Interviewer: What surface does the binder cover on this target, the type IX secretion system membrane protein PorP/SprF from a Sphingobacteriales bacterium?

Designer: It lies across several strands rich in hydrophobic side chains and reaches the polar and charged residues at their edges. All structures and outcomes here come from computation, and no affinity is measured.

Interviewer: The target is: MKFDIGPEISYPLNSDFHTTHSIGFGATSRAAYYFTDEISTGIRVGYDYFISRKYAGPSVDTYYNLTWTSFLANFQYDFPKNVYIGGDAGVGLLSIKGSSNSMFNTSLYIGKAVTFGKSTLGISLHWTQARESSDRNETVGIRAAYRFN

The starting design, a 66-residue minibinder and our first baseline, is: GPPSAEFLGARERDVELPFSKSRYRFRVSRFTFRNKKTGKRFAVYLAAELGDEDSPAFFPAAEPLN

Tell me if F19L compromises predicted binding.

Designer: Yes, it does. In the binder's first strand, F19 spreads across the target's V91, S102, M103 and F104, while leucine reaches only F104. New contacts elsewhere apparently don't make up for the broad ring, so F19 stays.

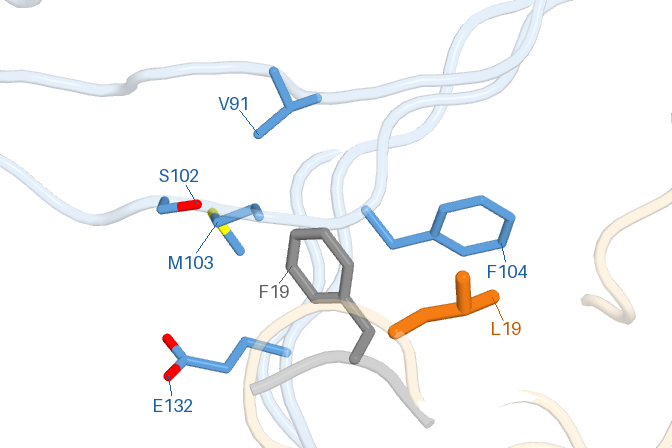
F19L near the target's V91, S102, M103, F104 and E132, with the old side chain gray, the new one orange and target residues blue. The close-ups each come from a single predicted structure, whose polar contacts are dashed; the text counts only contacts that most of the models share.

Interviewer: Would swapping the baseline for the N35T candidate improve predicted binding?

Designer: No, it's a large setback. N35, in the binder's second strand, hydrogen-bonds to the backbone of the target's F35 and touches T36. With threonine, the model can't place the binder reliably. The shorter, branched side chain may be unable to make that bond.

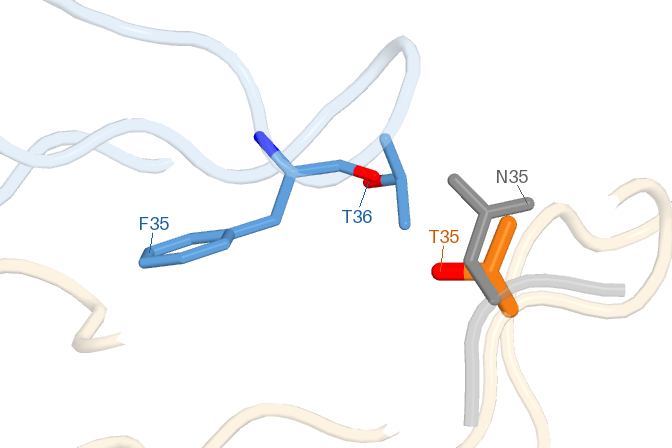
N35T laid onto the earlier design's pose, with the target's F35 and T36.

Interviewer: If you tried F26V, what outcome would you anticipate?

Designer: A steep decline in predicted binding. F26, also in the second strand, rests against the target's F104, and the valine candidate has no dependable pose. Valine is hydrophobic too, but probably too short to replace the ring.

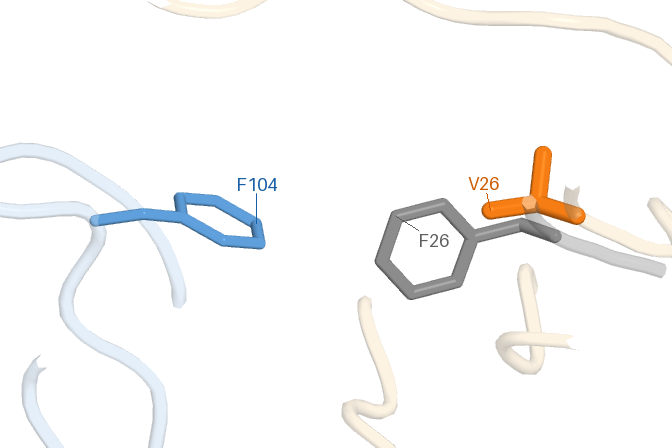
F26V beside the target's F104.

Interviewer: Does S22G compromise binding in the model?

Designer: Yes. The binder's S22, in the second strand, hydrogen-bonds to both the side chain and backbone of the target's S133. Glycine makes no lasting contact, and its flexibility may also loosen the strand.

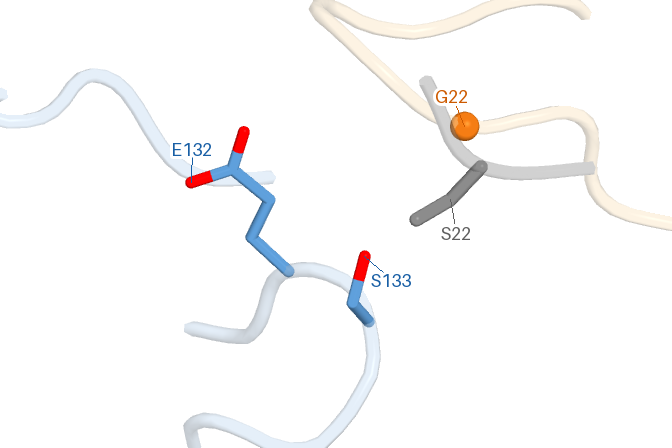
S22G with the target's E132 and S133.

Interviewer: Would S4K be a predicted improvement on the baseline?

Designer: No, a major setback. S4, in the binder's opening loop, touches the target's T36 and hydrogen-bonds to E38. Lysine might seem a natural partner for glutamate, but it only leans against E38, without a salt bridge, and loses T36. A small hydroxyl seems to fit better.

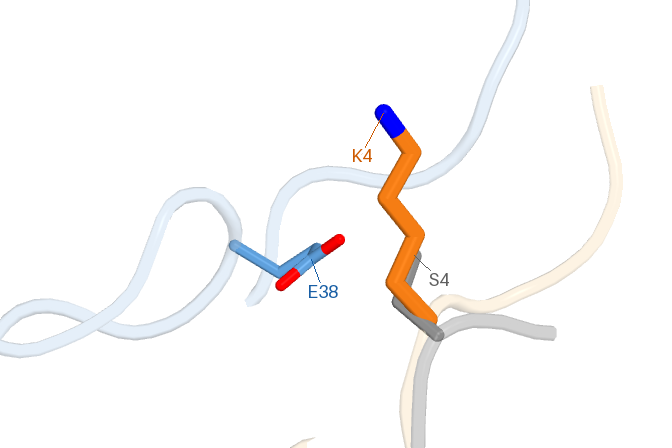
S4K near the target's E38, with the old binder laid onto the new pose.

Interviewer: What would you anticipate from F58E?

Designer: A sharp drop in predicted binding. F58, in the binder's fourth strand, lies against the target's W127. With glutamate, no convincing complex emerges, plausibly because a charge is costly to bury on this hydrophobic patch.

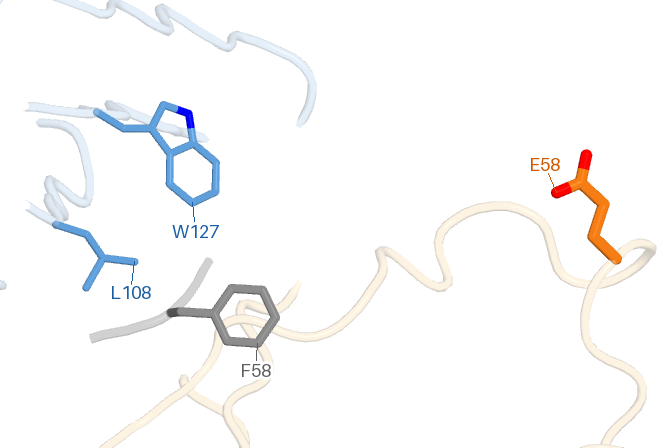
F58E laid onto the earlier design's pose, with the target's L108 and W127.

Interviewer: Tell me if F26Y compromises predicted binding.

Designer: Yes, severely. Tyrosine still meets the target's F104, but the binder's Y24 loses its own contact there. The added hydroxyl may disturb how the rings fit together, though the contacts hardly explain so large a loss.

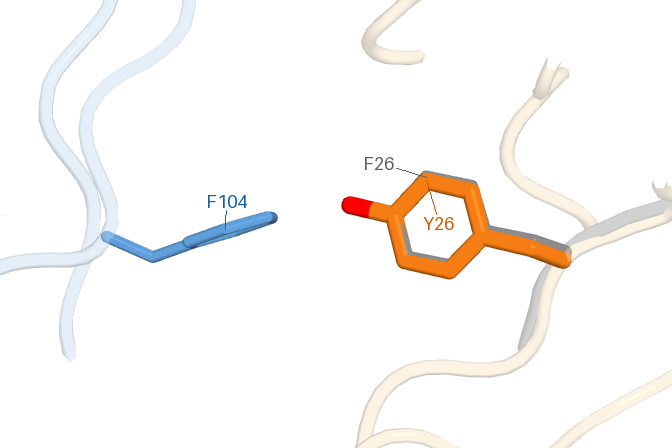
F26Y beside the target's F104.

Interviewer: Would swapping the baseline for E49W help?

Designer: No, it's a large predicted setback. E49, in the binder's third strand, forms a salt bridge with the target's R131. Tryptophan removes the charge and adds bulk, and the binder's placement becomes uncertain.

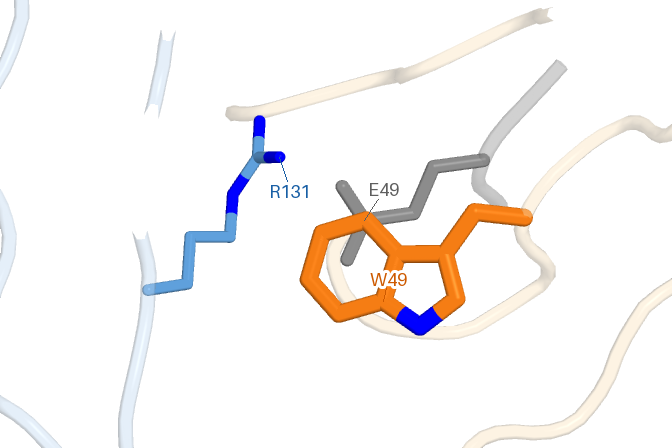
E49W with the target's R131.

Interviewer: And what would you anticipate from E49N?

Designer: Another steep predicted decline, again without a reliable pose. Asparagine is small and polar, so bulk can't account for both results. Both replacements lack the negative charge, which suggests that pairing with the target's R131 is what matters.

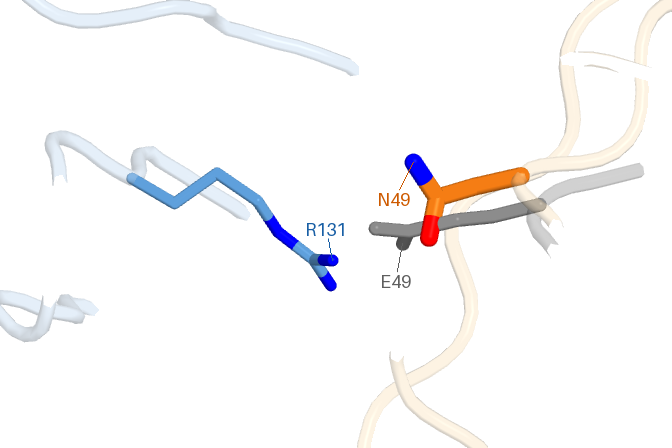
E49N with the target's R131.

Interviewer: Does P60A compromise predicted binding?

Designer: It doesn't; it strengthens it. P60, in the binder's fourth strand, touches the target's F75 and G87, and alanine keeps only F75. Nearby, the binder's F58 gains the target's L108, A62 gains T41 and S55 gains W127, though F59 loses F104 and T106. Proline lacks a backbone NH and suits strands poorly, so alanine may let this one settle. P60A joins the baseline.

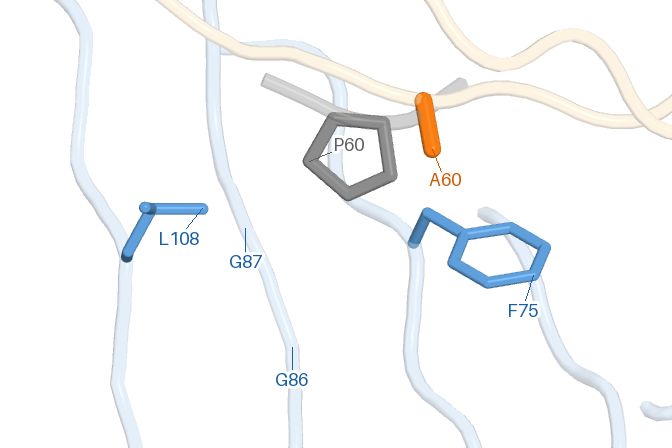
P60A with the target's F75, G86, G87 and L108.

Interviewer: Would swapping that baseline for the F59W candidate improve predicted binding?

Designer: No, it's a lateral change. Either ring at this fourth-strand position sits against the target's A89. The binder's F58 picks up contact with the target's W127, while its K37 loses a salt bridge to the target's D37. The larger ring seems to fit without adding much, so F59 stays.

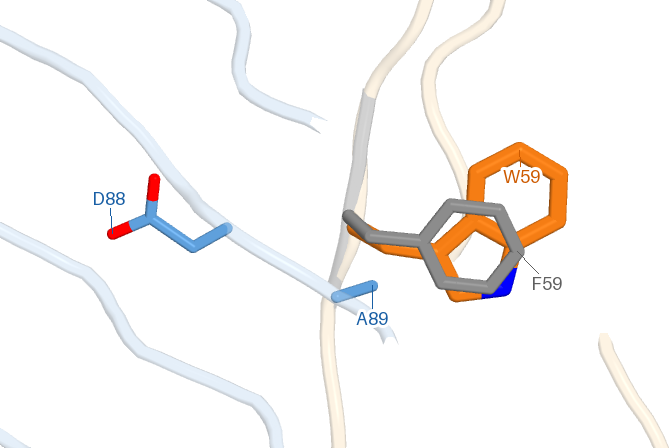
F59W with the target's D88 and A89.

Interviewer: If you tried Y24F, what would you anticipate?

Designer: An improvement in predicted binding. In the binder's second strand, both rings contact the target's F104 and R131. With the hydroxyl gone, the binder's L17 also reaches F104, S20 hydrogen-bonds to the target's E132, and D54 pairs with the target's R136. A less polar ring may let its neighbors fit more closely. The baseline now carries P60A and Y24F.

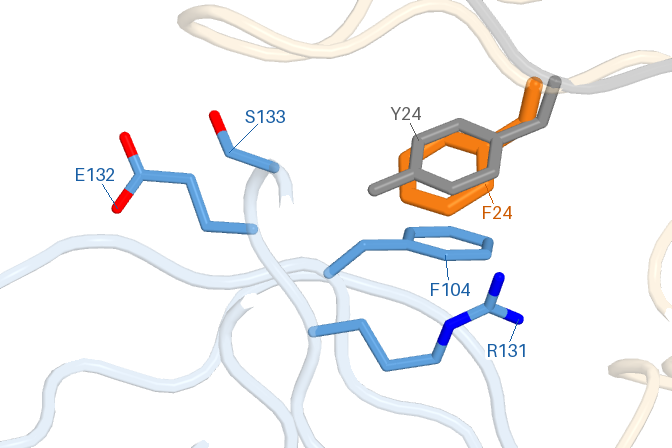
Y24F with the target's F104, R131, E132 and S133.

Interviewer: Tell me if P56L compromises binding in the model.

Designer: Yes, it does. P56, in the loop before the binder's fourth strand, only grazes the target's W127 and Q129. Leucine touches both, plus S107, L108 and T128, and its backbone hydrogen-bonds to T106 and Q129. But the loop's other contacts shift: the binder's D54 loses its salt bridge to R136, and S55 loses W127 and its backbone bond to Q129. Proline may hold a loop shape that is worth more than the added contact.

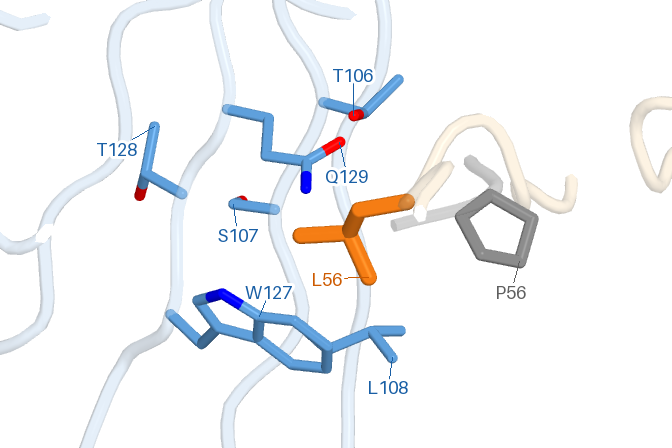
P56L with the target's T106, S107, L108, W127, T128 and Q129.

Interviewer: Would F24R be a predicted improvement on the baseline?

Designer: No, a large setback. Arginine still touches the target's F104, but brings a positive charge close to the target's R131. The binder's L17 also loses F104, and F19 loses V91 and M103. Repulsion and the missing ring probably unsettle this hydrophobic cluster.

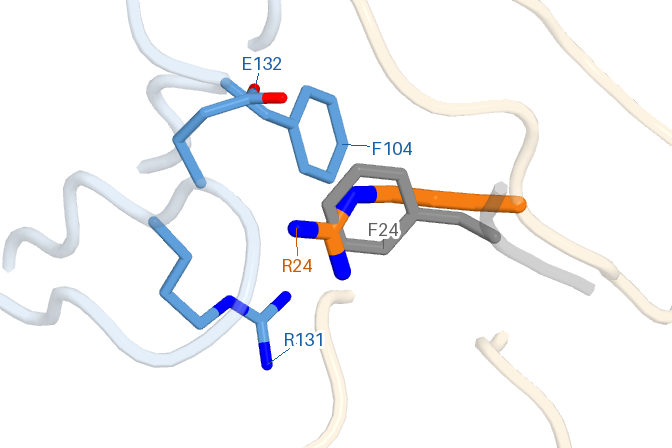
F24R with the target's F104, R131 and E132.

Interviewer: What would you anticipate from S20R?

Designer: Stronger predicted binding. S20, in the loop between the binder's first two strands, hydrogen-bonds to the target's E132. Arginine instead lies along E132 and S102, hydrogen-bonding to N101 and to both the side chain and backbone of S102. Its length and hydrogen-bond donors seem to suit this polar edge, although no salt bridge to E132 appears. S20R joins P60A and Y24F in the baseline.

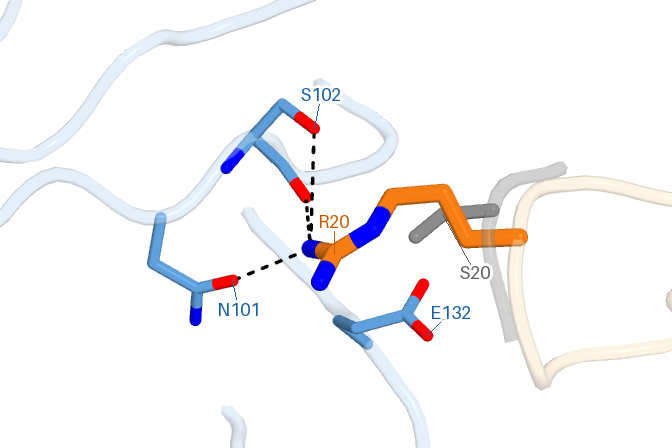
S20R with the target's N101, S102 and E132.

Interviewer: Does A57L compromise predicted binding?

Designer: No, it stays about the same. The binder's loop residue A57 touches the target's T106, and leucine adds F104, Q129 and R131. However, the binder's S55 and A62 lose backbone hydrogen bonds to the target's R136 and T41, respectively. Gains and losses may cancel, and A57 stays.

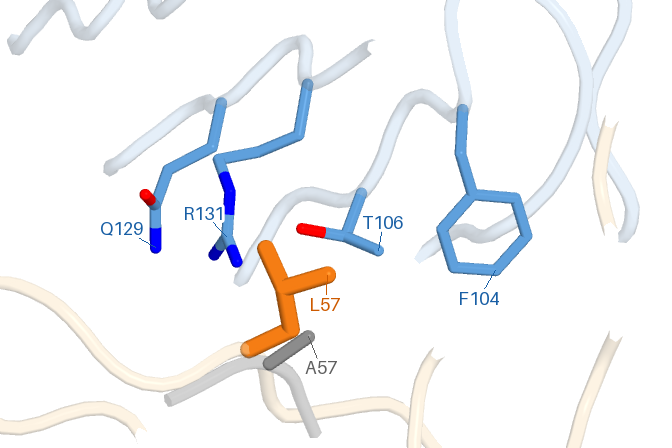
A57L with the target's F104, T106, Q129 and R131.

Interviewer: Would swapping the baseline for K40E improve predicted binding?

Designer: No, it's a lateral move. Neither lysine nor glutamate at this spot in the binder's third strand stays in contact with the target, which probably explains why reversing the charge matters so little. K40 stays.

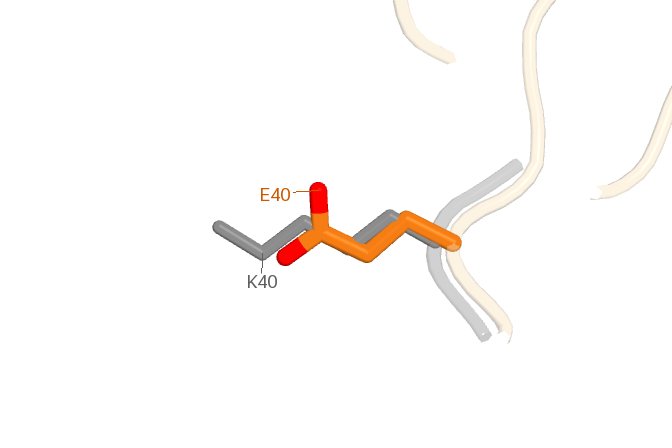
K40E, with no target residue close enough to be drawn.

Interviewer: If you tried V44P, what would you anticipate?

Designer: A large decline in predicted binding. V44, in the binder's third strand, nestles against the target's I39 and F75. With proline, the model finds no trustworthy arrangement. Proline probably disrupts the strand's backbone hydrogen bonding as well as that hydrophobic fit.

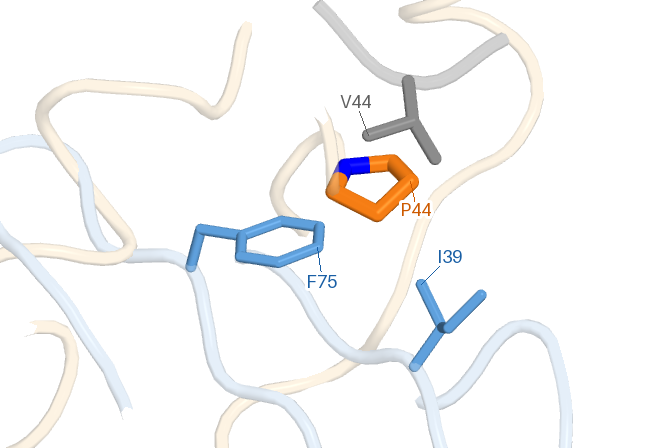
V44P laid onto the earlier design's pose, with the target's I39 and F75.

Interviewer: Which design comes out best overall?

Designer: The one carrying P60A, Y24F and S20R. Its predicted binding is far better than the starting design's, and its interface is modelled with confidence.

Its sequence is: GPPSAEFLGARERDVELPFRKSRFRFRVSRFTFRNKKTGKRFAVYLAAELGDEDSPAFFAAAEPLN

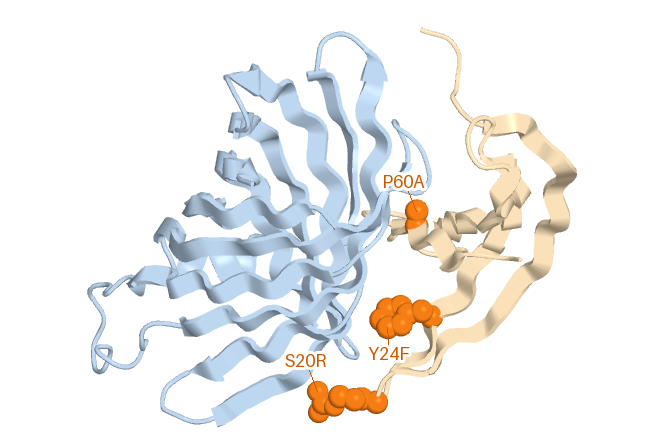
The whole final complex, with the target pale blue, the binder pale orange and the side chains that differ from the start as orange spheres.

Interviewer: So what does this target want from a binder?

Designer: The predictions favor hydrophobic cover for its strands. Around the target's F104, that means phenylalanine at binder positions 19, 24 and 26. Binder F58 and F59 cover the target's L108 and A89, while F42, V44, A60 and A62 cover the patch formed by its F35, I39 and F75.

At the edges, they favor well-matched polar groups: a negative charge at binder position 49 for the target's R131, a long hydrogen-bond donor at 20 for N101 and S102, serines at 4 and 22 for E38 and S133, and asparagine at 35 for the backbone of F35.

They disfavor smaller side chains at binder positions 19 and 26, ring hydroxyls at 24 and 26, and charges at 24 and 58. Proline is unfavorable at strand positions 44 and 60, yet preferred to leucine in the loop at 56. Extra bulk at 56, 57 or 59 brings no predicted gain, so a new contact has to be weighed against those it displaces.